# Substitutions in a minibinder against BetI

The target is BetI, a helix-turn-helix transcriptional regulator from Micrococcaceae. The site considered here consists of helices and a short loop, and mixes charged side chains with aromatic and small nonpolar ones.

Target sequence: MAAVVGTEAAAGAGSRPGVGVREDRKAATRQQIQRATLDLIEDQGLEAVTVGRIAERAGISERTFFRYFGSKEAAAVPGQADLTAALVGAELPPGPPGRILQELTSVSRARFAAEVEHYEFRRISRVLLQEPKLLQVVTRQELDLVEALSASLVERGLLSPLRALLVAEMVACTWRVAWQCFAREEAAGRPADPLDLFEAAVADLAEIAAGAGPAGRQPQS

Starting binder, 64 residues: DREKERLLFELFMLHYELEAVSDEDEDDEMLDLVREILEDIKNGNFEEAREKMEEIKEFIEARR

The two are predicted to dock like this:
């Protein structure tokens, strides 16, 4: 029985025995709360949902809910805090703007893959199409993420203010485009893989920014 | 009203960081402080909110 280990390539740095078990339990609790939240939104609409009802459905106290989330909206769409923290906290060596963009895109890719795997990504996408107030929350959170990442890049001396804003917008853009395209495919009843769409968005952004070769020079609408 | 929205987002991220560094039984006092800060921000008491936020930041740093 030699296959009990070997989950992540980076597990050796900063990991301790027992830490992974606690994080797994916390992740399971967050998923349980999210599922309860989405169930209630789908049944009753966002406005009718309360933290008390979420806690009851999840089989937890309201204090336990608050330990993980500050609001029903945060519980419905929990991935933004993970992404923001990962991007702002990323270790970035100084380098050209394109290298910094590549490093941040790698961070965003890892968070997107985790969201697809560990959260109710398909359900969230459907709920966002049905709940304009929740979509407004997500949109504001994206603007906040862009501001926080841009400010961090400037404060760390990595990019000028204009370039920092552009890089932060490009990172947010590939994430948003990937989920928007996925949501549209879902609404149309067409099969789609959200991670494939993310990778396509990253690749297409790079091609568009580079001006593409002679055959691909003209933009496609 | 931009300052209010910035403080709300900063508190949102601070709450997230607090959960990440705390075990379930270790953060009750800090969670109560989060609620106090939220109330301060809603009432426009931004300087009090910032002071309390620094206390949470110090708690988080001590646990890293």
């Amino acid at each position: 029985m030699a296959a009990v280990v070997g989950t992540e390539a980076a597990a050796g740095a900063g990991s301790r025995p027992g830490v992974g078990v606690r994080e797994d339990r916390k992740a399971a609790t967050r998923q349980q709360i999210q599922r309860a939240t989405l169930d209630l939104i789908e049944d009753q609409g966002l406005e009718a949902v309360t933290v008390g009802r979420i806690a009851e459905r999840a089989g937890i106290s309201e204090r336990t809910f608050f330990r993980y989330f500050g609001s029903k909206e945060a519980a419905a769409v929990p991935g933004q805090a993970d992404l923001t923290a990962a991007l702002v906290g990323a270790e970035l060596p100084p380098g050209p703007p394109g290298r910094i963009l590549q490093e941040l895109t790698s961070v965003s890719r890892a968070r997107f893959a985790a969201e697809v795997e560990h959260y109710e990504f398909r359900r969230i996408s459907r709920v966002l199409l049905q709940e304009p107030k929740l979509l407004q929350v997500v949109t504001r959170q994206e603007l906040d993420l862009v501001e926080a990442l841009s400010a961090s890049l400037v404060e760390r001396g990595l990019l000028s203010p204009l370039r920092a804003l552009l890089v932060a917008e490009m990172v947010a853009c590939t994430w948003r485009v990937a989920w928007q395209c996925f949501a549209r495919e879902e609404a149309a009843g067409r099969p789609a893989d959200p991670l494939d769409l993310f990778e396509a968005a990253v690749a297409d952004l790079a091609e568009i920014a580079a001006g593409a070769g002679p055959a691909g020079r003209q933009p496609q609408s | 009203d931009r300052e209010k929205e910035r403080l709300l987002f900063e508190l949102f991220m601070l709450h997230y960081e607090l959960e990440a560094v705390s075990d379930e039984d270790e953060d009750d006092e800090m969670l109560d402080l989060v609620r106090e800060i939220l109330e301060d921000i809603k009432n426009g008491n931004f300087e009090e909110a910032r002071e309390k936020m620094e206390e949470i930041k110090e708690f988080i740093e001590a646990r890293r």

Every structure and binding outcome here is predicted by computer, not measured. Each round makes substitutions in the best binder so far, called the incumbent. Residues belong to the binder unless marked as the target's.

## Round 1

Q: What does Y16F/R35V, with one substitution in each binder helix, do?

A: It comes out behind in the prediction. Position 16 loses a hydroxyl, and position 35 trades a positive charge for a branched nonpolar group. Neither design docks reliably, so contacts cannot explain the result.

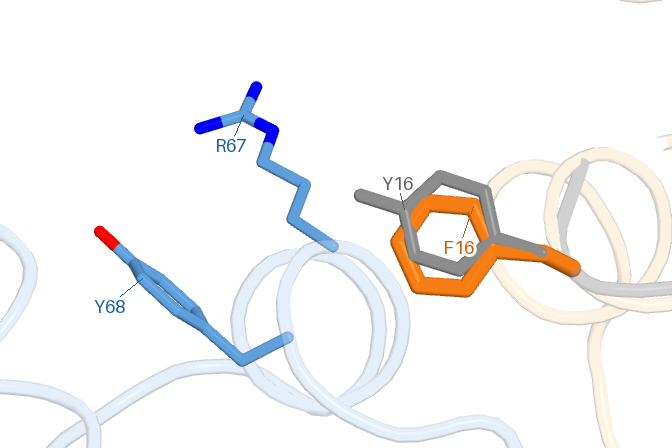
Y16F near target R67 and Y68, with the binders overlaid, the old side chain gray, the new one orange and target residues blue. These views use one predicted model apiece and draw its polar contacts as dashes; the text follows the consensus of the predictions, so the two can differ.

## Round 2

Q: How does F9Y/Y16M, on helix 1, fare?

A: The pair is expected to hurt. It adds a hydroxyl to one ring and replaces another ring with flexible methionine, again without a dependable pose to interpret.

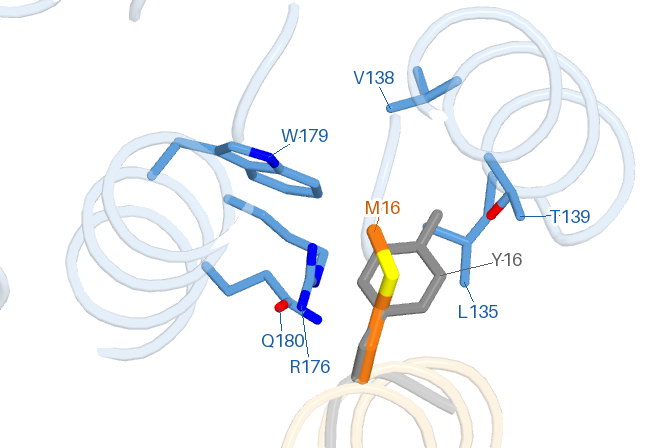
Y16M in overlaid binders, with target L135, V138, T139, R176, W179 and Q180.

## Round 3

Q: What follows from R6Y, early in helix 1?

A: This variant is inferior by the score. A neutral aromatic replaces a positive side chain, and the binder's placement remains uncertain.

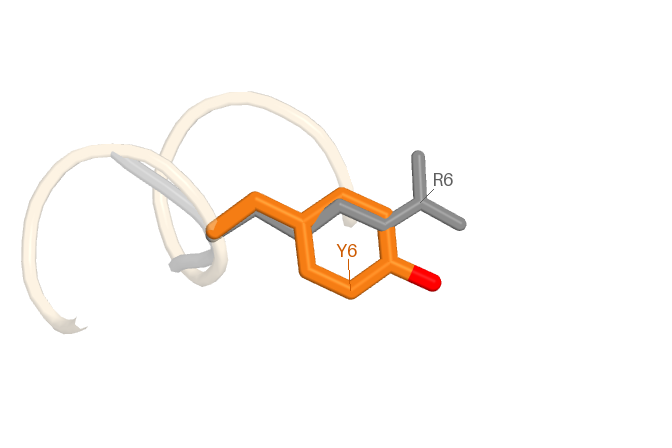
R6Y in overlaid binders, with no target residue close enough to draw.

## Round 4

Q: How does F9H compare with the incumbent?

A: It is predicted to weaken binding. The helix 1 ring becomes smaller and more polar, but no trustworthy pose shows why that matters.

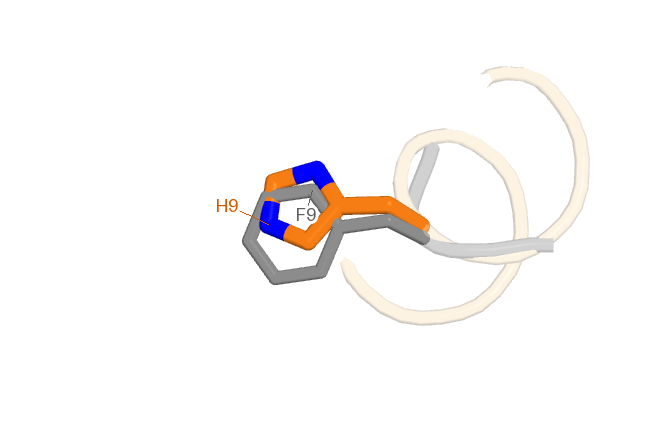
F9H in overlaid binders, with no target residue within drawing range.

## Round 5

Q: What happens with A20Y/D32W, which adds a large aromatic to each helix?

A: The design falls behind in the prediction, so the start remains the incumbent. The added bulk produces no well-defined complex.

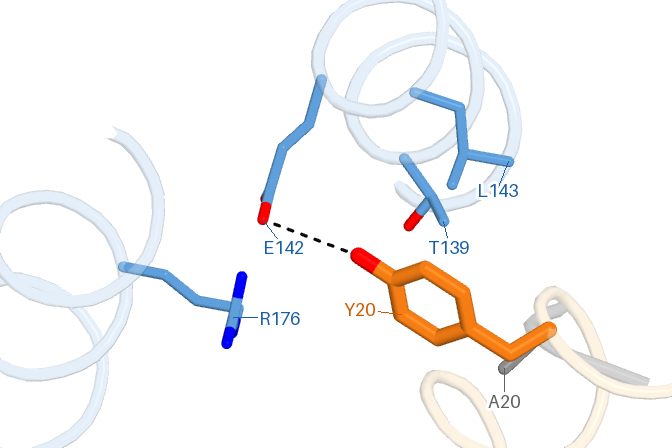
A20Y in overlaid binders, with target T139, E142, L143 and R176.

## Round 6

Q: What does L38D, an acid in place of a helix 2 leucine, do?

A: It comes out far ahead in the prediction and becomes the incumbent. The binder now docks in a defined way, yet D38 makes no consistent contact with the target, so a direct interaction does not explain the gain. Perhaps removing a hydrophobic side chain discourages competing placements.

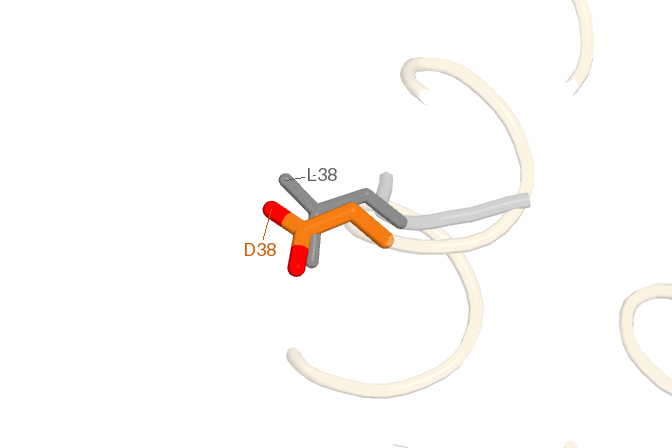
L38D, with no target residue near enough to show.

## Round 7

Q: How does Y16D/D27Y, in helix 1 and the loop after it, fare?

A: It is predicted to weaken binding greatly. In the incumbent, Y16 rests against target A81, D82 and A85 and hydrogen-bonds to that aspartate, while D27 forms a salt bridge with target R67. The variant has no reliable pose. Placing an acid beside target D82 and removing the salt bridge could each contribute.

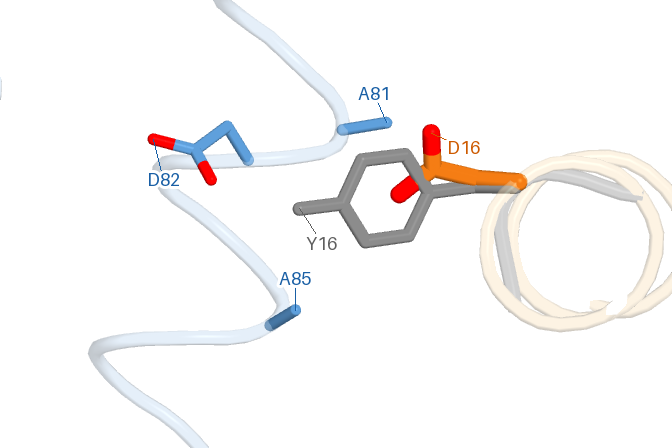
Y16D in overlaid binders, with target A81, D82 and A85.

## Round 8

Q: What comes of H15I/R35E, spanning both helices?

A: The pair is far inferior by the score. H15 hydrogen-bonds to the backbone of target F66 and lies against target F66 and F69, while R35 also leans on target F66. With the substitutions, docking becomes uncertain. Isoleucine's side chain cannot make that hydrogen bond, but its effect is not separated from the charge reversal at 35.

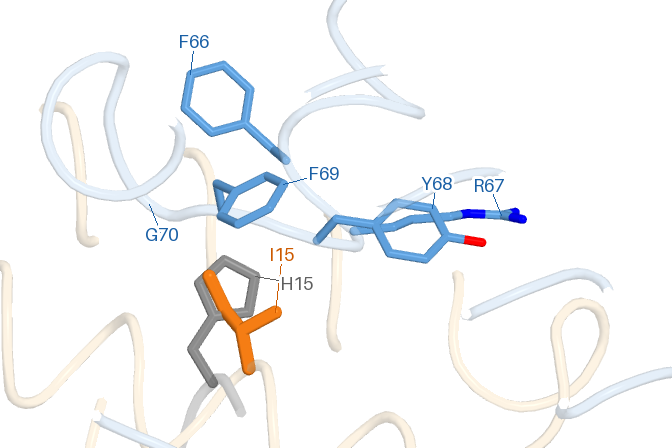
H15I beside target F66, R67, Y68, F69 and G70.

## Round 9

Q: What does F9V do on helix 1?

A: It is expected to hurt badly. The F9 ring sits against target T84 and D144, and with valine the defined pose disappears. A short, branched side chain probably cannot cover the same surface.

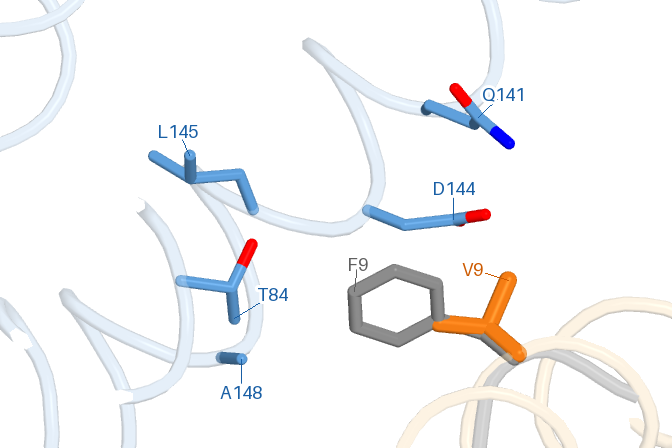
F9V in overlaid binders, with target T84, Q141, D144, L145 and A148.

## Round 10

Q: How does F12S/L31F, taking a ring from helix 1 and adding one to helix 2, compare?

A: It is predicted to strengthen binding, and both substitutions are carried forward. F12 presses against target A81, which S12 only grazes. F31 meets target F66 and R67, as leucine does.

Elsewhere, H15 gains a hydrogen bond to the backbone of target R67 and contact with target Y68 and G70, while giving up its packing against target F66. F9 loses target T84, and E19 loses a backbone hydrogen bond with target K26. Helix 1 may be seated better, but neither substitution can be credited alone.

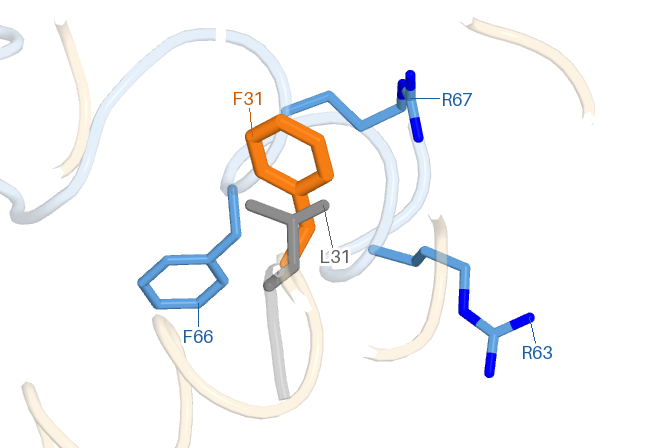
L31F with target R63, F66 and R67.

## Round 11

Q: What follows from D28H/K42T, which replaces charged residues on helix 2?

A: The variant is superior by the score and takes over as the incumbent. D28 forms salt bridges with target R63 and R67, whereas H28 simply lies against target R63. K42 pairs with target E73, whereas T42 has no lasting partner. These losses do not explain the gain, but they show that a modelled salt bridge can be dispensable.

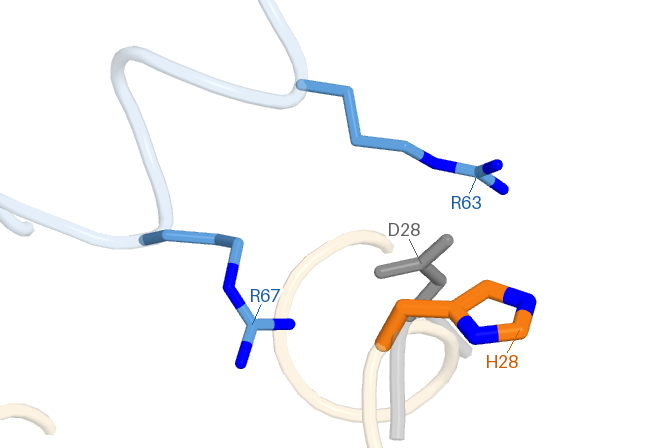
D28H with target R63 and R67.

## Round 12

Q: What does D1S/E39S, at the N-terminus and in helix 2, do?

A: The prediction is essentially level, and the incumbent stays. Neither position engages the target consistently as an acid or as serine, which fits the lack of change.

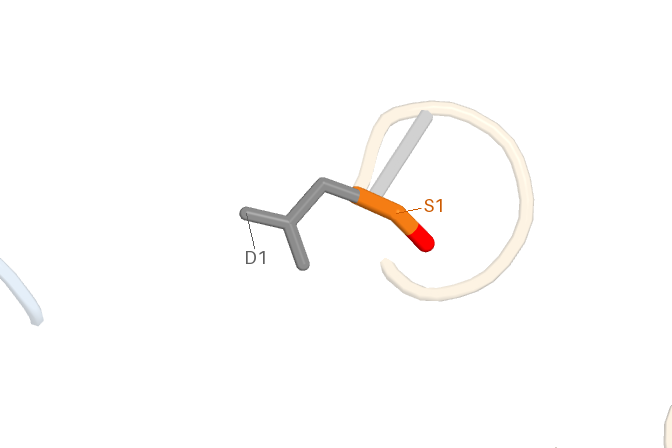
D1S, with no target residue close enough to draw.

## Round 13

Q: How does Y16V, alone on helix 1, fare?

A: It comes out far behind in the prediction. Valine still reaches target A81 and A85 but loses both the packing and the hydrogen bond with target D82. A new contact between F9 and target Q141 does not compensate. Tyrosine's reach and hydroxyl probably both matter, consistent with the setbacks for pairs that place phenylalanine, methionine or aspartate here.

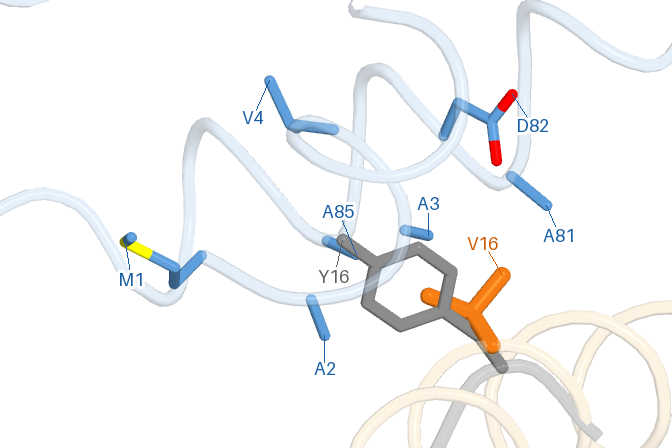
Y16V with target A81, D82 and A85, and target M1 through V4.

## Round 14

Q: What happens with F31I/R35Q on helix 2?

A: The pair is expected to hurt and is not kept. In this incumbent, F31 contacts target R67, while I31 touches target F66 as well. Q35 preserves arginine's contact with target F66 and adds a hydrogen bond to target E62, and R2 comes to rest against target R140. The added contacts leave the decline unexplained.

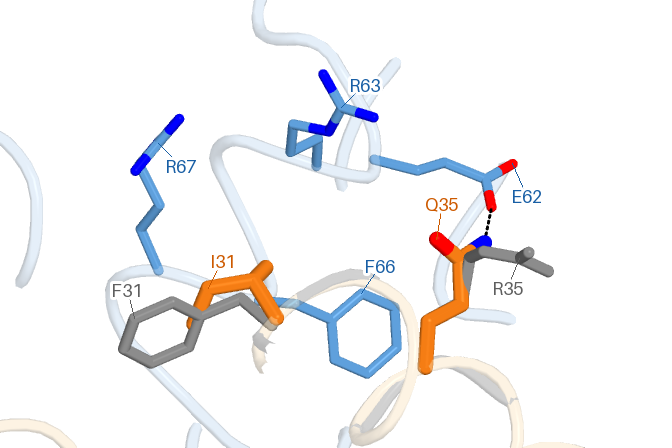
F31I/R35Q with target E62, R63, F66 and R67.

## Round 15

Q: What comes of S12N/D38R, which enlarges a side chain on each helix?

A: Binding is predicted to weaken, so the incumbent stands. N12, like serine, only brushes target A81. D38 by now lies against target F66 and S71, near the like charge of target E73. R38 instead contacts target G70 and hydrogen-bonds to its backbone.

The binder also shifts. F9 gains target A148, E19 gains target K26 and Y68, and R2 is no longer close to target R140. Meanwhile, L8 loses target E73 and H15 loses target Y68. This rearrangement may cost more than relief from charge repulsion returns.

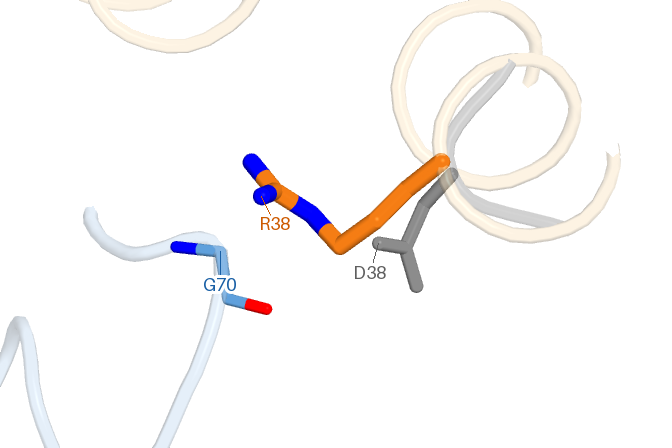
D38R in overlaid binders, with target G70.

## Round 16

Q: How does R2K/E5Q, early in helix 1, compare?

A: It is about even by the score and is not carried forward. R2 sits near the like charge of target R140, which K2 scarcely reaches. Position 5 lies against that arginine as either glutamate or glutamine, suggesting that its charge matters little.

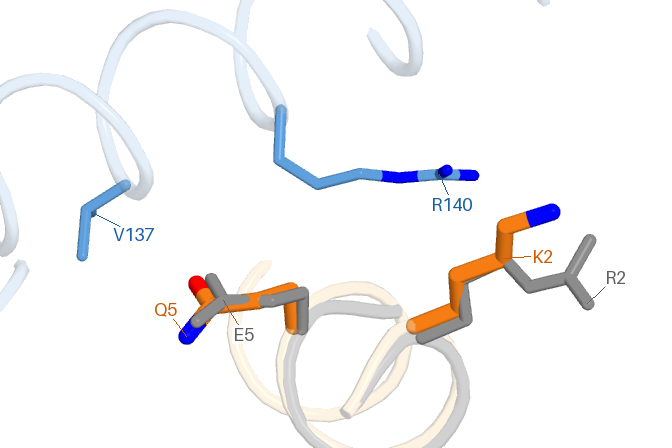
R2K/E5Q with target V137 and R140.

## The resulting design

The best design overall is the incumbent from round 11. It carries F12S/D28H/L31F/L38D/K42T and comes out far ahead of the start in the prediction, with a confidently modelled interface.

Final binder: DREKERLLFELSMLHYELEAVSDEDEDHEMFDLVREIDEDITNGNFEEAREKMEEIKEFIEARR

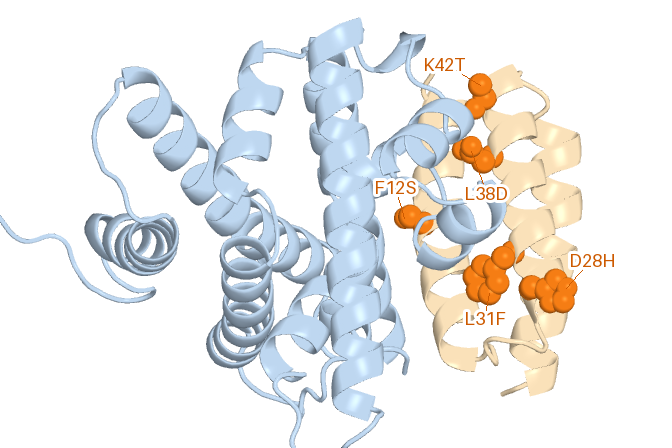
The whole final complex, with the target pale blue, the binder pale orange and side chains that differ from the start as orange spheres.

## What BetI wants from a binder

On helix 1, the predictions most clearly favor phenylalanine at 9, against target D144 and L145, and tyrosine at 16, covering target A81 and A85 and hydrogen-bonding to target D82. Paired substitutions also support histidine at 15, which bonds to the backbone of target F66 and R67.

On helix 2, they strongly favor aspartate over leucine at 38. Phenylalanine at 31, against target R67, is favored together with a small serine at 12, and histidine at 28 together with threonine at 42. Both pairs that replace R35, beside target F66, fall behind.

Salt bridges complete the modelled interface: R6 with target E147, E19 with target R30, E24 with target R22, and D32 with target R63. Their individual worth in this pose is untested.

The predictions argue against valine at 9 or 16 and, from pairs only, against isoleucine at 15, an acid at 16, and charge reversal at 35 or 38. They favor preserving the rings at 9, 15 and 16 over simply adding contacts.